Interviewer: What is the target, and where does the binder sit?

Designer: The target is SoxY, a thiosulfate oxidation carrier protein from Hyphomicrobium. The binder, a nanobody, is modelled against several of its strands and the adjoining loops. Every structure and binding effect we discuss is computed rather than measured.

Interviewer: The target sequence is: MLDRRTFLLHASAAAALMVLLDGVRAEAAAEESAEFKASLEALLGKATPQEAGLMLDLPESVDNGDYVPVALAVDSSMTPESYVEAVHLLSTANPRAAVATFRFTLLSGKARVTSRMRLAKTQDVVAIAELSDGRILMTRRKVDVKVGGCGI

The starting nanobody is: QVQLQESGGGLVQPGGSLRLSCAASGFTFKFYFMSWVRQAPGEGREWVSFIPPITGSTYYADSVKGRFTIARDNVKNTLYLLMDSLKSDDTAVYYCAKDGSSVDDDDRDYWGQGTQVTVSS

Modelled complex:
Amino acid sequence: MLDRRTFLLHASAAAALMVLLDGVRAEAAAEESAEFKASLEALLGKATPQEAGLMLDLPESVDNGDYVPVALAVDSSMTPESYVEAVHLLSTANPRAAVATFRFTLLSGKARVTSRMRLAKTQDVVAIAELSDGRILMTRRKVDVKVGGCGI
Amino acid sequence: QVQLQESGGGLVQPGGSLRLSCAASGFTFKFYFMSWVRQAPGEGREWVSFIPPITGSTYYADSVKGRFTIARDNVKNTLYLLMDSLKSDDTAVYYCAKDGSSVDDDDRDYWGQGTQVTVSS
């Protein structure tokens, strides 16, 4: 009777779909929000960002997203000829994509900062540096956030 | 108050190895970039290496790349510099530095007393 075999294959497909839906929910938590995409476009315009010269230091995972340590550094001499104007931190999936902006002057001497941020869920954090010569640097890191247990 | 105490310097022959240590106190060590800086007699300070607080991705000056290794222990609040294949040009006082630029602090760097490294045949 092909109907019983077809039913069993359908049930197996439903079980596989439920696993995919759970995986999609976990991957959907990593999907980029519309607010992030708009913020990124506003910062980049039509520029092609460079990845070299910007360090973004983040833990691979945190148990609680309310207190995530972050550090960043830009490879810059911080001279009148070449310095960092700002570094922006964006979250790809927080309700507010713009997490922080760090503005530098020549008096800072170094383009390095440590801080804290909040992450609502597993996502990428994107750093974008604006240099005085018009270059844009960008890098990103994924942070796994375990909020209320994984199956929450 | 920030305190940084370097140790492990000494006299070594070319090609030799040393391990420098820096005991840190008076701040939350694991939150800050840490650096090694050196100063040869009659010269300015030369940046050697830094290590970020979280993942430990490291960066080195070209003059020491491949020979020196920076490391940190955030449990013991200690910074290390493993120096291999030492050359006479590495002779200097080596300083441990706490980088400033934290939301909790002013933007000042803090330095230890230094430890002398002498590479002589």

How do they meet?

Designer: Numbering runs sequentially along each chain, without an antibody scheme. In the binder's first recognition loop, CDR1, Phe33 lies against a patch including target Met55 and Ala71. CDR2 gathers around target Asp57. In CDR3, Asp99 forms salt bridges with target Lys110 and Arg112, and Asp109 also pairs with that lysine.

Interviewer: The first step combines Phe31→Ser, Pro53→Ile, Thr55→His and Ser102→Asp, across all three loops. What happens to binding?

Designer: Predicted binding falls sharply. Originally, binder Phe31 hydrogen-bonds through its backbone to target Thr114, which binder Ser102 grazes. Binder Pro53 rests on target Ala71, and binder Thr55 bonds to target Asp57. The variant has no reliable pose, so I cannot single out a cause. The start remains the incumbent, our best so far.

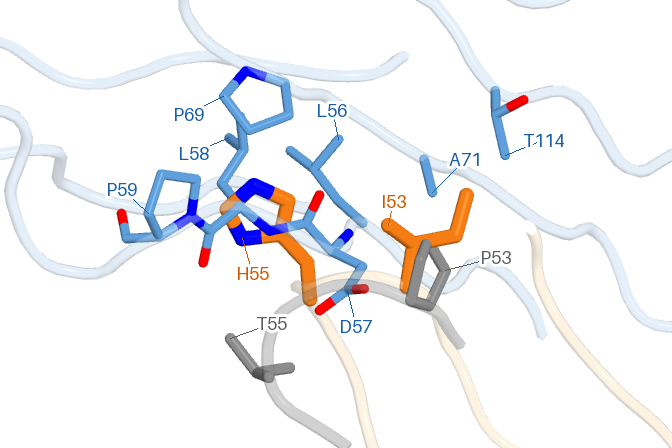
Pro53→Ile and Thr55→His are overlaid on the earlier pose near target Asp57 and Ala71, with old side chains gray, new ones orange and target residues blue. Here and below, any dashes link polar atoms that lie close in one sampled model; some don't hold up in repeat predictions, and the text doesn't count them.

Interviewer: Are Thr55→Ser and Gly56→Ser, in CDR2, likely to harm binding?

Designer: Yes, they are predicted to be harmful. Both original residues meet target Asp57, the glycine only faintly. Serine lacks threonine's methyl group and allows fewer backbone shapes than glycine. Either could matter, but the variant cannot be placed with confidence.

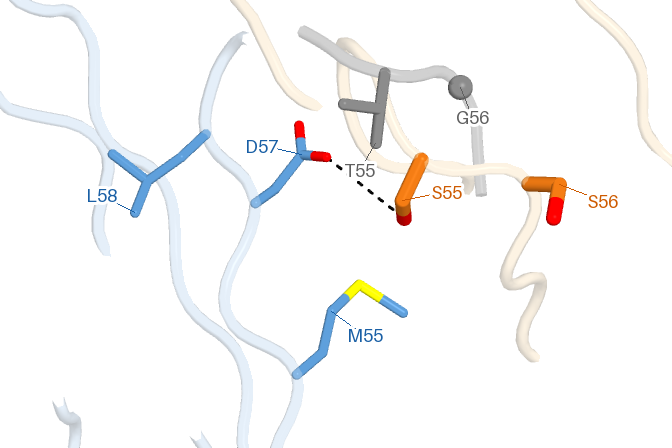
Thr55→Ser and Gly56→Ser appear beside target Met55, Asp57 and Leu58.

Interviewer: In the model, do Phe31→Asp in CDR1 and Val103→Tyr in CDR3 tighten or loosen the complex?

Designer: They tighten the modelled complex, and both carry forward. Valine touched target Ser115, while the larger tyrosine also reaches Arg116. Binder Tyr59 gains a hydrogen bond to target Asp75, although binder positions 31 and 101 lose backbone bonds to target Thr114. The added reach may help, but neither mutation is tested alone.

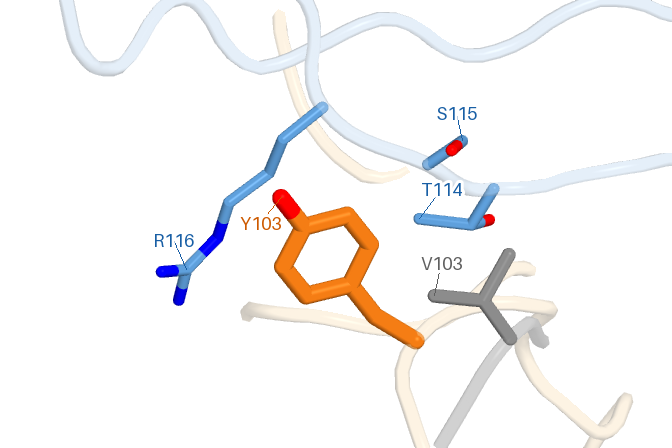
Val103→Tyr is shown with target Thr114, Ser115 and Arg116.

Interviewer: Suppose Pro52→Val goes into CDR2. What happens?

Designer: Predicted binding decreases. Proline lies against target Met55 and Asp57, whereas valine keeps only the aspartate contact. Binder Tyr59 also lets go of target Asp75. Proline's ring restricts the backbone and may hold this loop in a suitable shape.

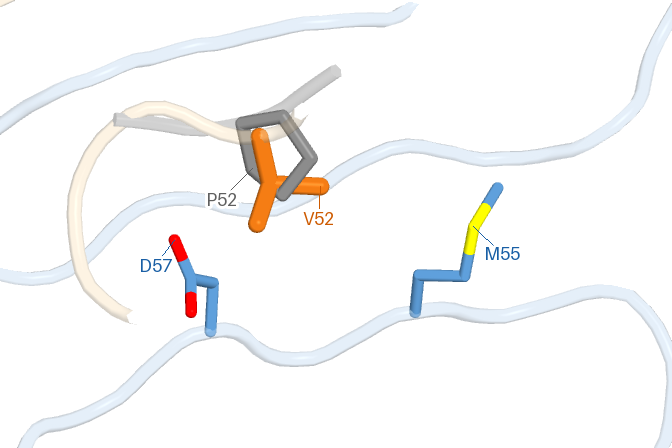
Pro52→Val sits beside target Met55 and Asp57.

Interviewer: Is Phe50→Asp, at the start of CDR2, likely to hurt?

Designer: Yes, the predicted harm is large. The phenyl ring covers target Met55, Ala73 and Arg112, and with aspartate no dependable pose emerges. A short, charged group is probably a poor substitute for that broad nonpolar surface.

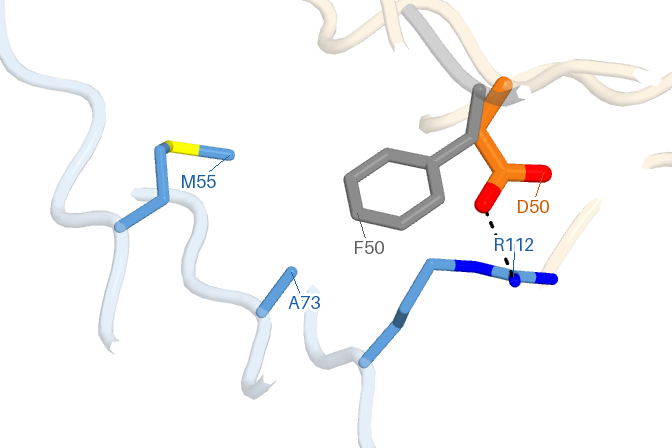
Phe50→Asp is drawn with target Met55, Ala73 and Arg112.

Interviewer: Does Asp105→Glu in CDR3 tighten or loosen things?

Designer: It tightens the computed complex and joins the incumbent. The side chain grows by one carbon and keeps its charge. Neither version touches the target consistently, so the contacts do not explain the gain.

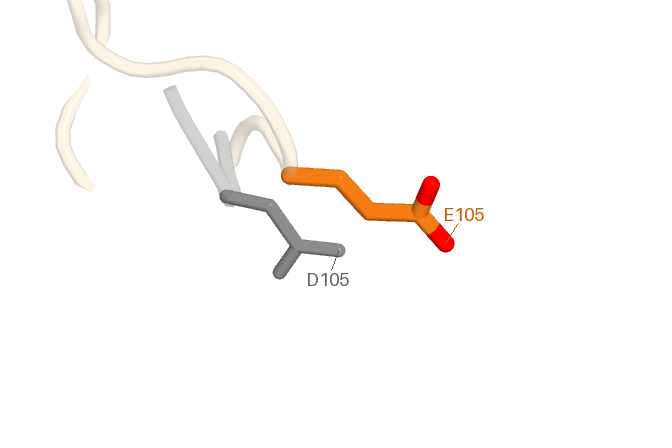
Asp105→Glu is shown with no target residue near enough to draw.

Interviewer: What happens with Pro52→Ile and Tyr103→Val?

Designer: Binding is expected to decrease. Isoleucine loses proline's contact with target Met55, and valine falls short of target Arg116. Binder Ser102 also loses hydrogen bonds to target Thr114 and Ser115. Either loop could account for the decline.

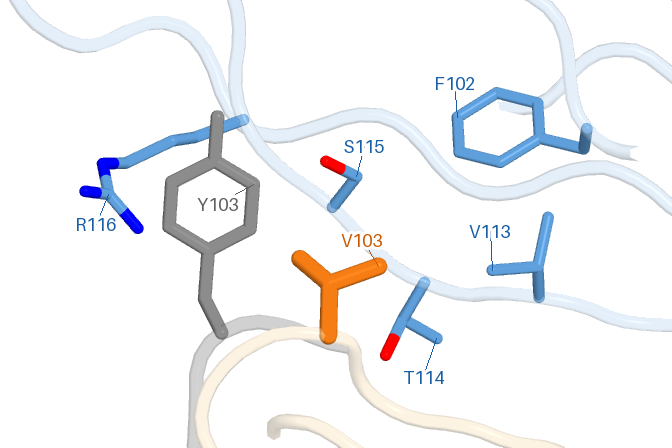
Tyr103→Val appears near target Thr114, Ser115 and Arg116.

Interviewer: Is combining Pro52→Phe, Ile54→Phe, Tyr103→Val and Asp107→Glu likely to be harmful?

Designer: Yes, predicted binding weakens. Both new CDR2 rings keep the old contacts and add target Ala71, with binder Phe52 also reaching target Leu72 and Ala73. In CDR3, valine gains a backbone bond to target Thr114 but misses Arg116, while binder position 107 makes no lasting contact either way. Touching more of the target need not mean fitting it better.

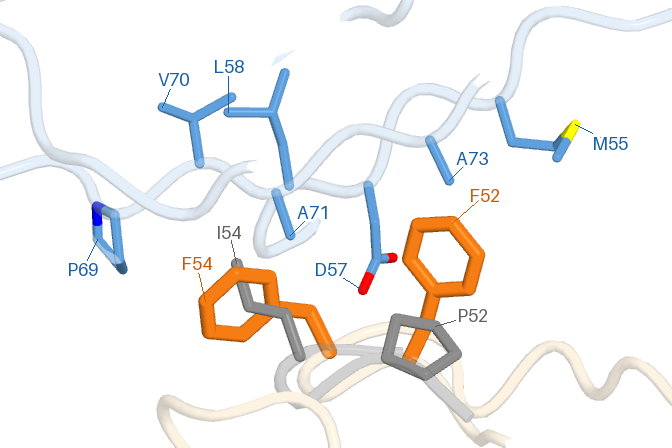
Ile54→Phe and Pro52→Phe are shown among target Met55, Asp57, Pro69 and Ala71.

Interviewer: Do Ser101→Tyr and Tyr103→Glu, both in CDR3, tighten or loosen the complex?

Designer: They loosen it greatly in the model. Glutamate trades tyrosine's packing for a hydrogen bond to target Ser115 and a salt bridge with Arg116. Binder position 101, formerly against target Thr114, now also bonds to target Ser108 and Arg112, while binder Ser102 loses its hydrogen bonds. Perhaps the bulky ring rearranges the loop at a cost, though its effect is not isolated.

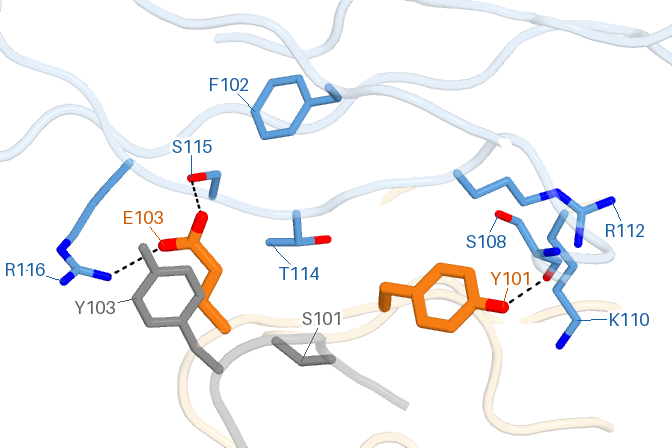
Ser101→Tyr and Tyr103→Glu appear near target Arg112, Thr114 and Arg116, with the old binder overlaid on the new pose.

Interviewer: The next step brings Thr55→Asn, Ser101→Asp, Ser102→Gln and Tyr103→Asp. How does binding respond?

Designer: Predicted binding increases, and all four enter the incumbent. Binder Asn55 keeps the backbone bond to target Asp57 and exchanges threonine's other contacts for a bond to the backbone of target Leu58. Binder Asp101 gains a salt bridge with target Arg116. Binder Gln102 retains the backbone pairing with target Thr114 and now leans on target Phe102 and Val113. Where tyrosine only packed, binder Asp103 hydrogen-bonds to target Ser115 and the backbone of Arg116. Short acids plausibly suit this polar, positively charged stretch, but the credit belongs to the set.

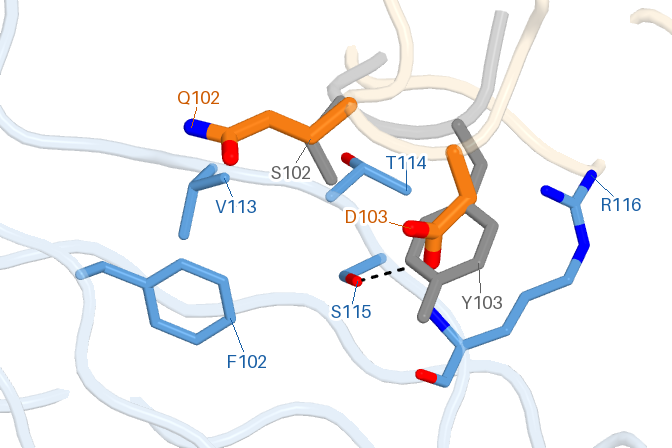
Ser102→Gln and Tyr103→Asp are drawn with target Phe102 and Val113 through Arg116.

Interviewer: Would Asp99→Leu in CDR3 be likely to damage binding?

Designer: Yes, severely, according to the prediction. Leucine touches target Arg112 but cannot replace the salt bridges to it and Lys110. The pose shifts, and binder Trp47 and Phe50 both lose that arginine. This suggests the negative charge helps position the nanobody.

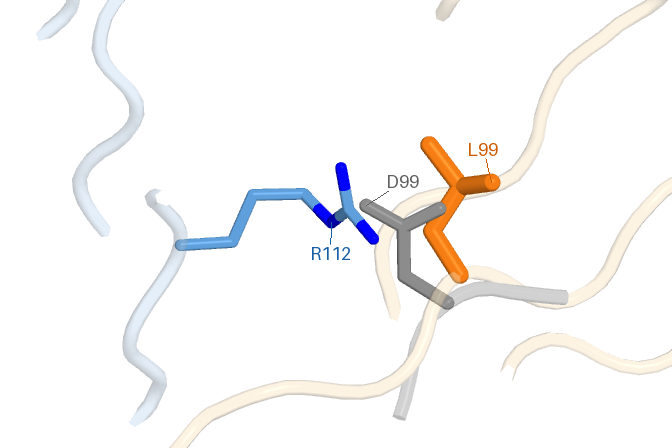
Asp99→Leu is shown beside target Arg112, with the old binder overlaid on the new pose.

Interviewer: Is the complex tighter or looser with Tyr59→His in CDR2 and Asp103→Ile?

Designer: It is modelled as looser. Binder position 59 only brushes the target, at Asp75 before and at Met55 and Ala73 afterward. Isoleucine rests against target Arg116, but its hydrocarbon side chain cannot make aspartate's hydrogen bonds. That loss may contribute, though histidine could too.

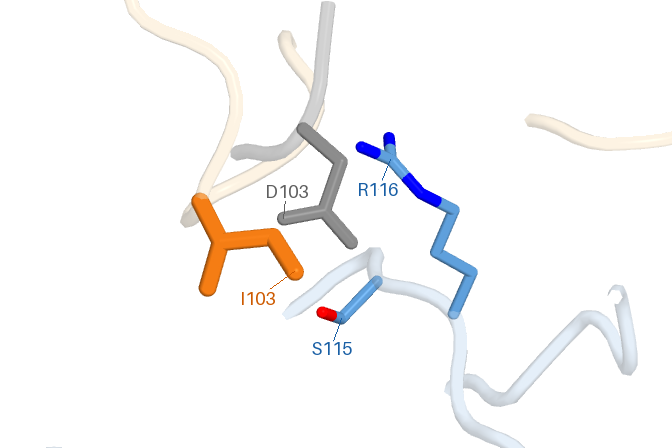
Asp103→Ile appears beside target Ser115 and Arg116.

Interviewer: What if Pro53→Tyr goes into CDR2?

Designer: Predicted binding drops steeply. Proline sits on target Ala71, whereas tyrosine meets target Thr114 and makes a backbone bond to Asp57. Binder Asp104 also loses its salt bridge with target Arg116. I infer that a compact, rigid residue fits here and a large ring disturbs the wider interface.

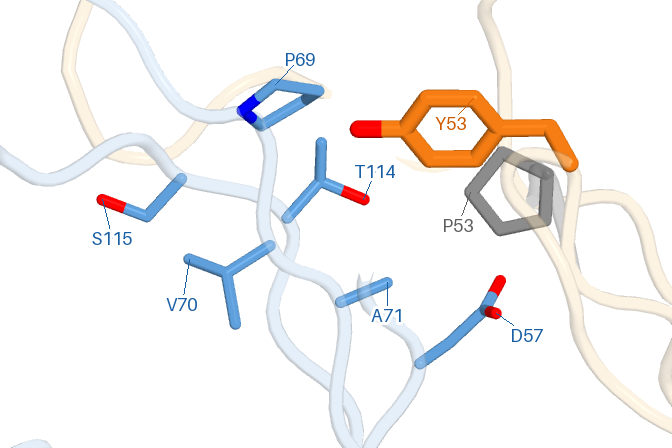
Pro53→Tyr is shown among target Asp57, Ala71 and Thr114.

Interviewer: Are Phe50→Tyr, Ser57→Met, Asp99→Ala and Asp101→Ser likely to be harmful together?

Designer: Yes, computed binding is far weaker, with no trustworthy pose. In the incumbent, binder Phe50 contacts target Ala73 and Arg112, and binder Ser57 skims target Met55. The two aspartates supply salt bridges to target Lys110, Arg112 and Arg116. Removing their charges is a plausible cause, consistent with Asp99→Leu, but the CDR2 mutations may share the blame.

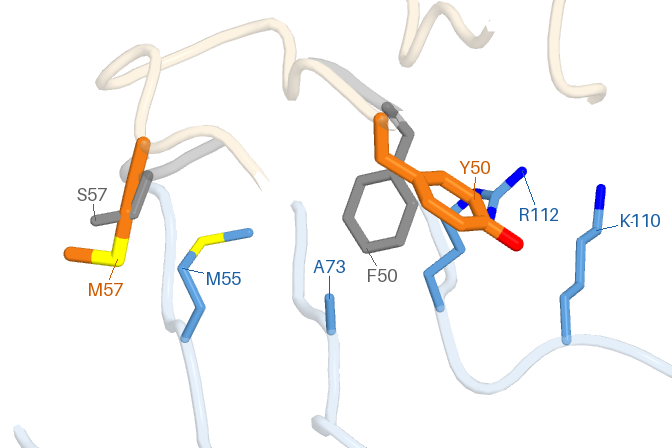
Phe50→Tyr and Ser57→Met are overlaid on the earlier pose near target Met55, Ala73, Lys110 and Arg112.

Interviewer: Do Gln102→Gly and Asp103→Ser tighten or loosen the complex?

Designer: They loosen the predicted complex. Glycine preserves the backbone bond to target Thr114 but has no side chain to reach target Phe102 and Val113. Serine keeps only the hydrogen bond to target Ser115, and binder Asp104 loses its salt bridge. Together, the smaller residues seem to leave CDR3 less well supported.

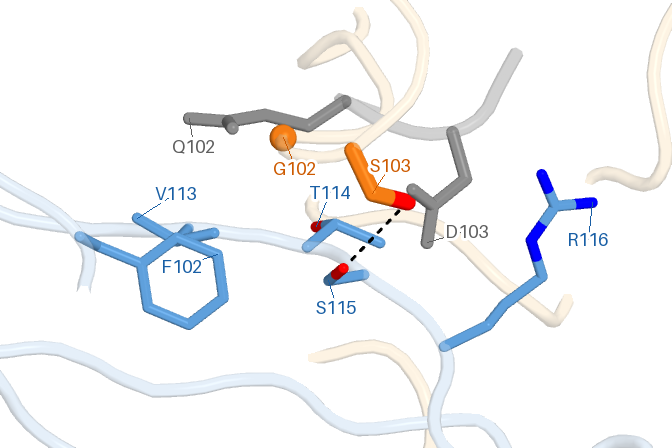
Gln102→Gly and Asp103→Ser appear with target Phe102 and Val113 through Arg116.

Interviewer: Which design comes out best overall?

Designer: The incumbent carrying Phe31→Asp, Thr55→Asn, Ser101→Asp, Ser102→Gln, Val103→Asp and Asp105→Glu. It is predicted to bind far better than the start, with moderate confidence in its interface. Its sequence is: QVQLQESGGGLVQPGGSLRLSCAASGFTFKDYFMSWVRQAPGEGREWVSFIPPINGSTYYADSVKGRFTIARDNVKNTLYLLMDSLKSDDTAVYYCAKDGDQDDEDDRDYWGQGTQVTVSS

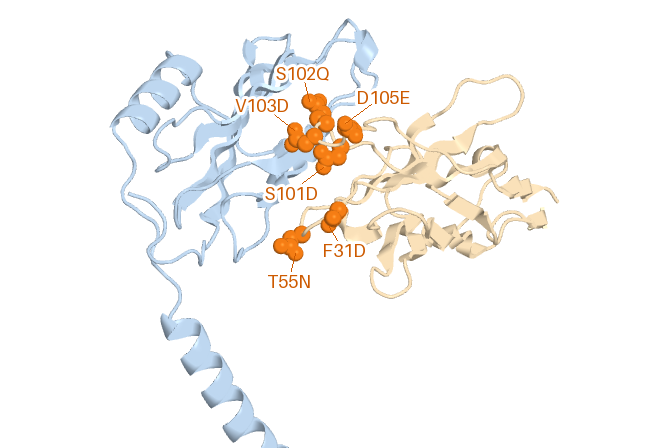
The final complex shows the target in pale blue and the binder in pale orange, with side chains that differ from the start as orange spheres.

Interviewer: What does this target want from a binder?

Designer: Around target Met55, Ala71 and Ala73, the predictions favor an aromatic Phe50 and compact prolines at binder positions 52 and 53. Binder Ile54, Asn55 and Gly56 supply backbone hydrogen bonds to target Asp57.

In CDR3, they favor an acid at 99, facing target Lys110 and Arg112. As a group, they also favor binder aspartates at 101, 103 and 104 around target Arg116, with a glutamine at 102 long enough to reach target Phe102.

They argue against putting aspartate at binder position 50, replacing either proline, removing the charge at 99 or shrinking 102 and 103 together. Extra bulk or a new salt bridge is no guarantee of better predicted binding when neighboring contacts give way.